Reading a nanobody interface with phosphomevalonate dehydratase

The starting design is a 126-residue nanobody modelled against phosphomevalonate dehydratase from unclassified Theionarchaea, possibly a single domain of the enzyme. All structures and outcomes here, whether gains, losses or ties, are computational predictions rather than measurements.

Target sequence: MKVEGKEVLVGKAEGIAVVTEQPVNFLAAYSRNLALPWKTGRISDNRHELYGEDLRTAILVMPCCSGSTGGGVFLLEAIRKGIAPRGIVTAEVDTLLVSGAVLAEMWLEERRLPPIVECPDILSCVSTGDWIKIERECIEICSSTGD

Starting nanobody: QVQLQESGGGLVAAGGSLRLSCAASGNIDNILTMGWYRQAPGKERELVASIAIFDITTYADSVKGRFTISRDNAKNTVYLAMASLKPEDTAVYYCAARDVYNFGKDVYNPDNWDYWGQGTQVTVSS

Predicted starting complex, target first:
């Protein structure tokens, strides 16, 4: 199954989908792990259903961001430290996500930035465990159930 | 379910120094900001110092230059180094912690702090 979205951060990645219908607060999700001397990709927001999940090898599929205006900076820092998701597909993009993406493109010299794509219908198309391939605006979904 | 345990209080002469410690335990993953409040007899609790992620600090005007807040994230412990102590510093000192969901709210308002220690007495003799 192939769908198209709108590029927020240009990139290419593939991985196992981790789907949540709960908005992601990137400040809460990563700030604990960014403050530690060792690095883990585990979501540290103990109020989120993905608490404890390590997303470094996953494509995060989410409805939108939540939280404070600083959330984009924490996503940027997670990208810089290599603990962010391999890619992100969001149903709705907001200023928090855009600010992180813009800063990543401007300030990070890393050529393999994780793609971030907006796709309004994505939550109806993907289940956790599906394989997702992102190439620019194109999202390819391979169902784990053999569809 | 966060627990905060203070230590290091006591009696000290004016001009002296003390170092308070506060260890956080329990379900602490959402705790990013910790700090110290104090309450003297007959007064309301007031902020002394706070420390947020990336070591961003805030100090009450009355303690600037004399007190230093710091923390060890690996030990989940915050410290208050108090120097040049004055009799007006005499109070019960409370460790406090904020859940990340209160990030950005006014640290001078005690209602914006989610967890509190039992308090430790600091007495500065003249």
């Amino acid at each position: 199954m192939k769908v198209e979205g709108k590029e927020v951060l240009v990139g290419k990645a593939e991985g196992i989908a981790v789907v949540t219908e709960q908005p992601v607060n990137f400040l809460a999700a990563y700030s604990r792990n960014l403050a530690l001397p060792w690095k883990t990709g585990r979501i540290s927001d103990n109020r989120h259903e993905l608490y404890g999940e390590d997303l470094r090898t996953a494509i995060l599929v989410m409805p939108c961001c939540s939280g404070s205006t600083g959330g984009g900076v924490f996503l940027l820092e997670a990208i810089r430290k290599g603990i962010a998701p391999r890619g992100i597909v969001t149903a709705e993009v907001d200023t928090l996500l855009v600010s992180g993406a813009v800063l990543a493109e401007m300030w990070l010299e890393e050529r393999r930035l994780p793609p971030i794509v907006e796709c309004p219908d994505i939550l109806s198309c993907v289940s956790t465990g599906d394989w997702i391939k992102i190439e620019r605006e194109c999202i390819e979904i391979c169902s784990s159930t053999g569809d | 379910q966060v627990q905060l345990q203070e230590s290091g209080g006591g009696l000290v002469a004016a001009g002296g120094s003390l170092r308070l410690s506060c260890a956080a335990s329990g379900n602490i993953d959402n705790i990013l900001t910790m700090g110290w409040y104090r309450q003297a007899p007959g007064k309301e609790r007031e902020l002394v110092a706070s420390i947020a992620i990336f070591d961003i600090t805030t100090y009450a005007d009355s303690v600037k230059g004399r007190f230093t807040i710091s923390r060890d994230n690996a030990k989940n412990t915050v410290y208050l180094a108090m120097a040049s102590l004055k009799p007006e510093d005499t109070a019960v000192y409370y460790c406090a912690a904020r859940d990340v969901y209160n990030f950005g709210k006014d640290v001078y308002n005690p209602d914006n702090w989610d967890y509190w220690g039992q308090g430790t007495q600091v007495t500065v003799s003249s």

Numbering runs sequentially along each chain, not by an antibody scheme. The binder's CDR1 lies across target R32, D45, N46 and Y51. Its CDR2 rests on the helical target residues S31, A35 and F74, while CDR3 meets target L27, A28, D45 and R47. All swaps are in the binder, and each variant is built on and compared with the running best.

What comes of A52D+I56T, at two CDR2 positions with no steady hold on the target? The calculation favors the pair, which becomes the running best. Neither new residue makes a lasting contact, and binder I53 and N73 lose their links to target F74 and A35, respectively. The contacts do not explain the gain, and neither swap can be credited alone.

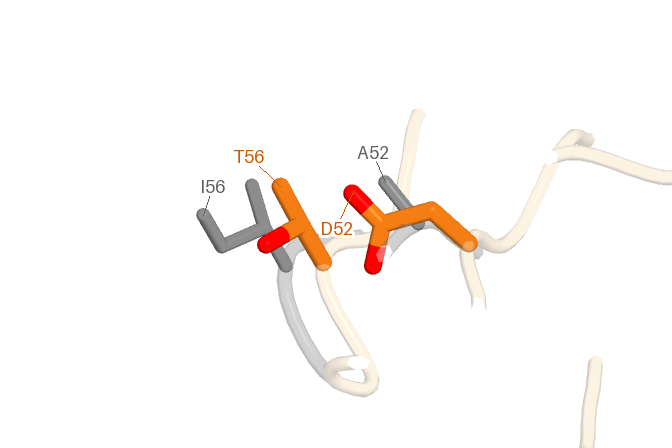
A52D+I56T, with old side chains gray and new ones orange; target residues, blue in close-ups, are too distant to appear here. Each close-up shows one of several predicted models, with close polar atoms joined by dashes; the text goes by what most predictions agree on, which may be fewer bonds.

In CDR3, D99 forms a salt bridge with target R47, so how does D99L fare? By the model, it is far less likely to bind, and no reliable pose emerges. Leucine is similar in size but uncharged, so the loss probably reflects leaving the arginine without its acidic partner.

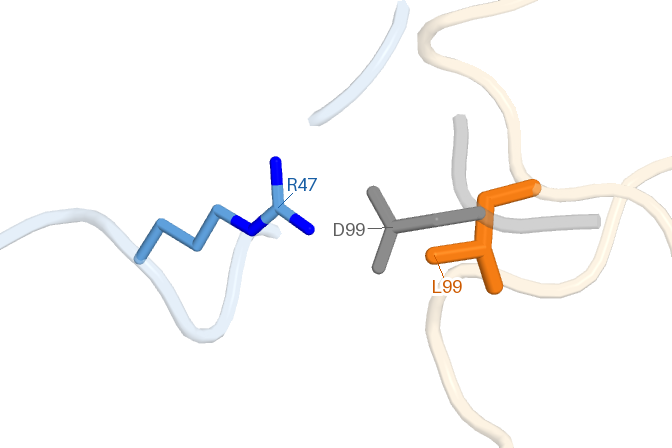
D99L beside target R47.

What does L32Y do in CDR1, where the leucine lies against target L27 and S31? This variant is more likely to bind, by the model, and is carried forward. The tyrosine touches only target S31, while binder D29 gains packing against target R32. The larger ring may help seat the loop, though its own contacts give no clear reason.

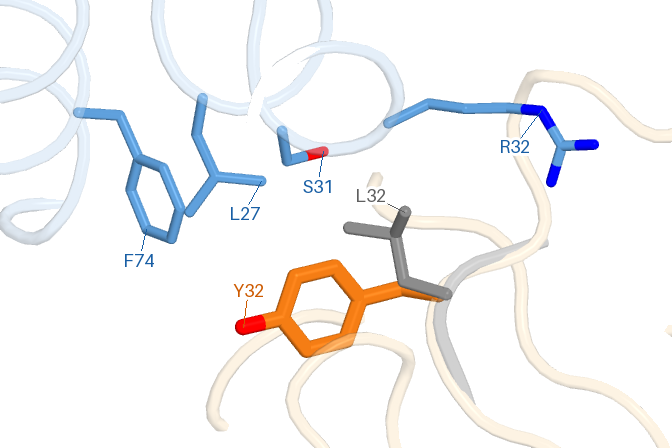
L32Y with target L27, S31, R32 and F74.

I28 in CDR1 only grazes target R32; what follows from I28Q? The calculation is essentially indifferent, so isoleucine stays. The new residue makes a backbone hydrogen bond to target R32, and binder N27 trades a backbone hydrogen bond with target N46 for a bond to target Y51. These small rearrangements seem to balance out.

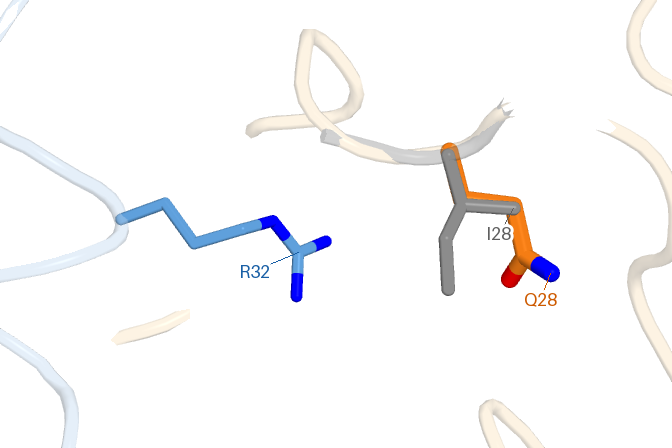
I28Q next to target R32.

How does N30S+D99E turn out, given that N30 in CDR1 hydrogen-bonds to target D45 and N46 and D99 pairs with target R47? It is strongly disfavored by the calculation, which cannot place the binder with confidence. Serine may be too short to bridge the loop residues, and glutamate may put its charge in the wrong spot. Either or both could be responsible.

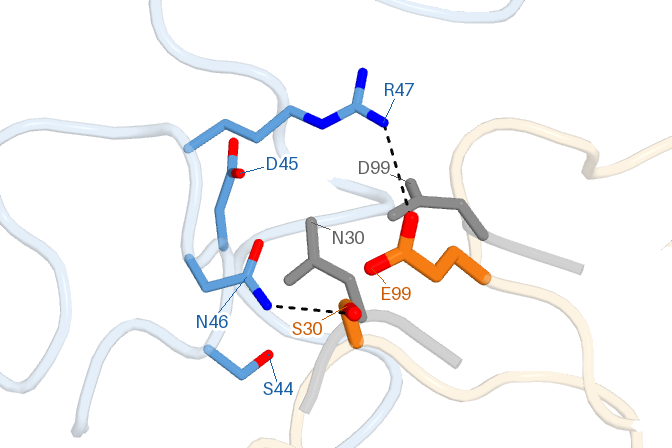
N30S+D99E with target S44, D45, N46 and R47.

What about Y32L+D52N, where Y32 touches target S31 and D52 has no regular partner? The model makes this pair much less likely to bind. Leucine still meets target S31 and asparagine stays out of contact, but binder N30 stops packing on target D45 and binder F54 leaves target L34. Undoing L32Y probably accounts for some of the drop, while the share of D52N is unknown.

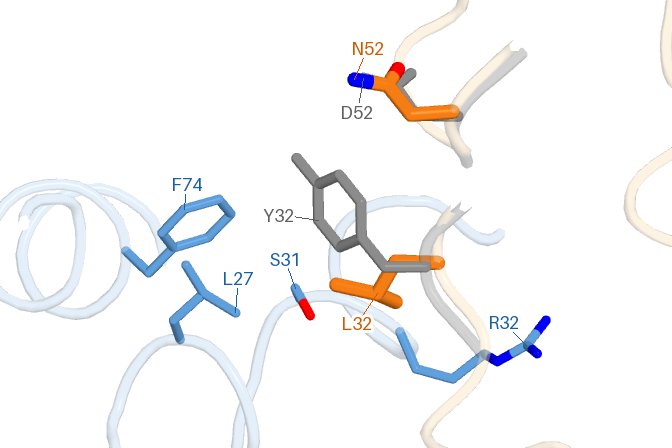
Y32L+D52N with target L27, S31, R32 and F74.

I53 in CDR2 sits against target S31 and A35; what is the effect of I53Y? The calculation disfavors it. Tyrosine keeps the contact with target A35, loses S31, and both packs against and hydrogen-bonds to target R32. A compact side chain may fit this helical surface better, and an added hydrogen bond is no guarantee of a gain.

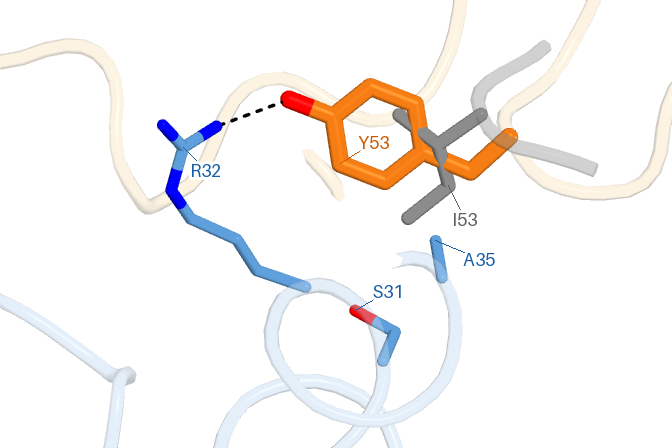
I53Y with target S31, R32 and A35.

D29 in CDR1 packs against target R32 and Y51, with a salt bridge to the first and a hydrogen bond to the second, while Y32 touches target S31. Where does D29H+Y32L land? Binding becomes far less likely, by the model, and the pose is uncertain. Histidine lacks the negative charge that suits an arginine, but the return to leucine probably costs something too.

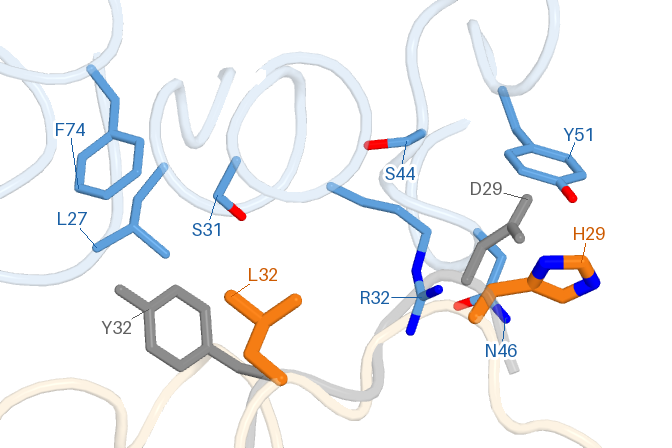
D29H+Y32L with target L27, S31, R32, N46, Y51 and F74.

How does D29Y alone fare, replacing that same partner of target R32 and Y51? The calculation weighs heavily against it and finds no convincing placement. A bulky neutral ring cannot form the salt bridge and may also crowd the space between the two target side chains.

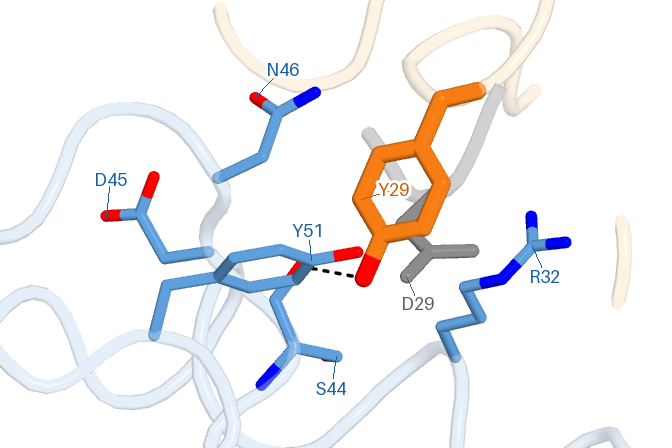
D29Y with target R32, S44, D45, N46 and Y51.

What happens with T57A, at a CDR2 threonine that makes no consistent target contact? The variant is favored by the calculation and takes over as the running best. Alanine makes no steady contact either, so the interface offers no explanation. An indirect effect on the shape of CDR2 is possible.

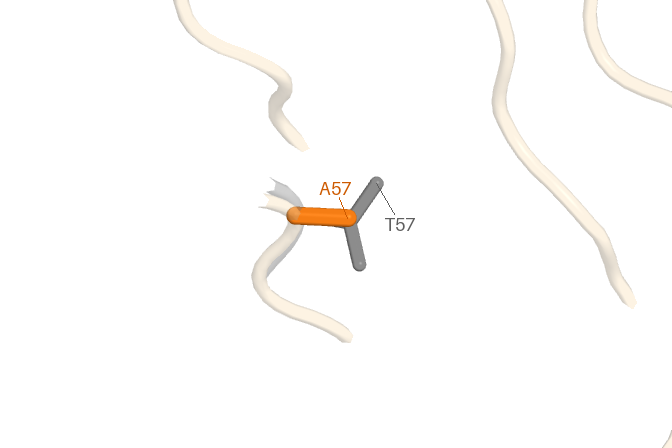
T57A, with no target residue near enough to draw.

With A57 in place, D29 still engages target R32 and Y51, so what does D29Y do here? Once more it is much less likely to bind, by the model, with no trustworthy pose. The CDR2 change apparently does nothing to relieve the need for aspartate in CDR1.

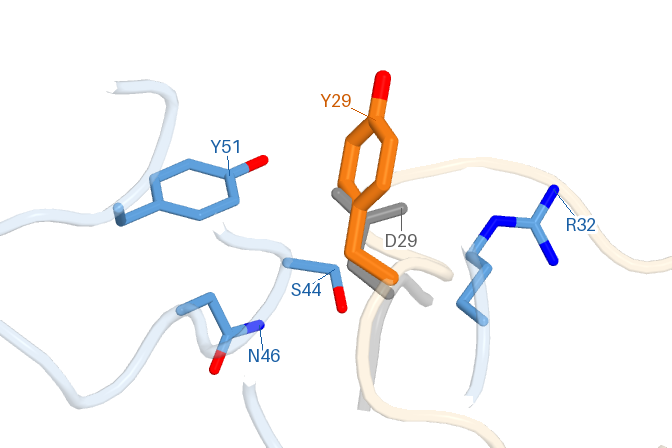
D29Y with target R32, S44, N46 and Y51.

What results from D29N+Y101H, which alters both that aspartate and a CDR3 tyrosine that packs against target A28, D45 and R47 and hydrogen-bonds to D45? The pair is sharply disfavored by the calculation. Asparagine keeps the packing and the hydrogen bond to target Y51 but loses the salt bridge, and histidine touches only target R47. In the binder framework, N73 and A74 also let go of target A35 and W38. Lost charge and a smaller ring are both plausible causes, and this variant cannot separate them.

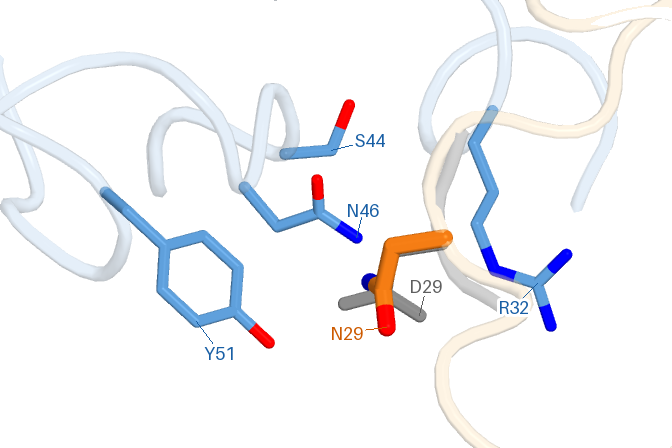
The D29N swap with target R32, S44, N46 and Y51.

How does D29E compare, with a longer acid in place of the one bonded to target R32 and Y51? By the model, it is less likely to bind. Glutamate packs against target R32, N46 and Y51 but makes neither the salt bridge nor the hydrogen bond. Binder N27 loses its hold on target N46 and binder N30 stops packing there, although binder Y101 picks up target N25. The extra carbon seems to misplace the charge and disturb its neighbors.

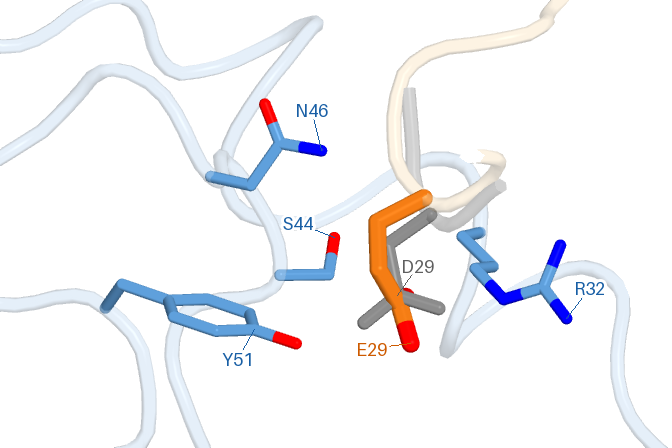
D29E with target R32, S44, N46 and Y51.

In the current running best, Y32 reaches target L27, S31 and F74; what does Y32I bring? The calculation comes down against it. Isoleucine retains only target L27, and binder F54 loses target A35. Like leucine, it is probably too small to cover the patch as the aromatic ring can.

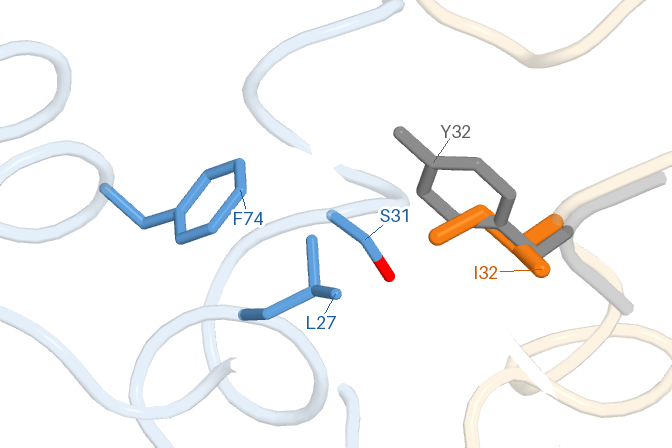
Y32I with target L27, S31 and F74.

What is the result of Y101T, at the tyrosine that spans target A28, D45 and R47? The model rates it far less likely to bind and settles on no dependable pose. Threonine has a hydroxyl too, but presumably lacks both the reach to bond with target D45 and the broad face for packing.

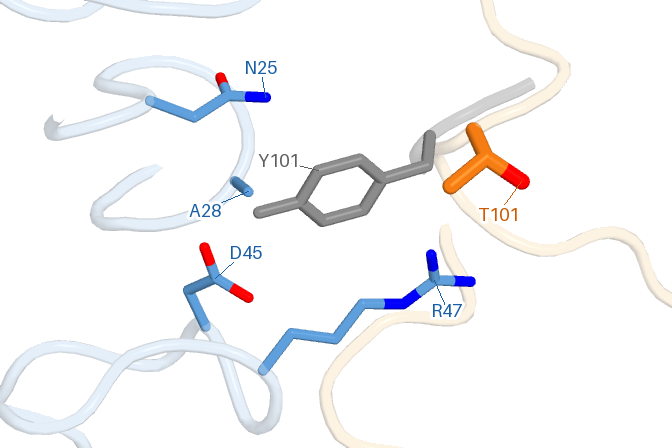
Y101T laid onto the earlier design's pose, with target N25, A28, D45 and R47.

The best design overall carries L32Y+A52D+I56T+T57A. By the model, it is far more likely to bind than the start, and its interface is predicted with confidence.

Final nanobody: QVQLQESGGGLVAAGGSLRLSCAASGNIDNIYTMGWYRQAPGKERELVASIDIFDTATYADSVKGRFTISRDNAKNTVYLAMASLKPEDTAVYYCAARDVYNFGKDVYNPDNWDYWGQGTQVTVSS

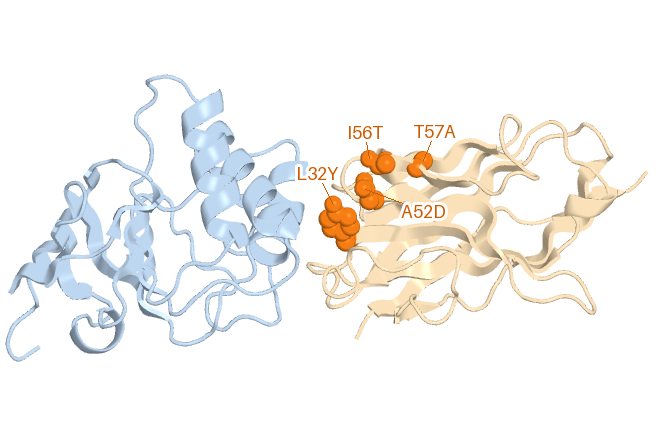
The final complex, with the target pale blue, the binder pale orange and side chains that differ from the start as orange spheres.

Against this target, the predictions favor a short acid facing each of two arginines: binder D29 at target R32 and Y51, and binder D99 at target R47. They also favor tyrosine at binder position 101, spanning target A28, D45 and R47, and at position 32, over target L27, S31 and F74. Binder N30 hydrogen-bonds to the target's D45 and N46 loop, though its value is not tested alone. On the target helix around A35, isoleucine is preferred to tyrosine at binder position 53, beside the packing of binder F54.

Binder position 28 tolerates glutamine, and the CDR2 combination of D52, T56 and A57 is favored without steady target contact. The calculations argue against removing either acid's charge, lengthening or enlarging D29, and shrinking either tyrosine.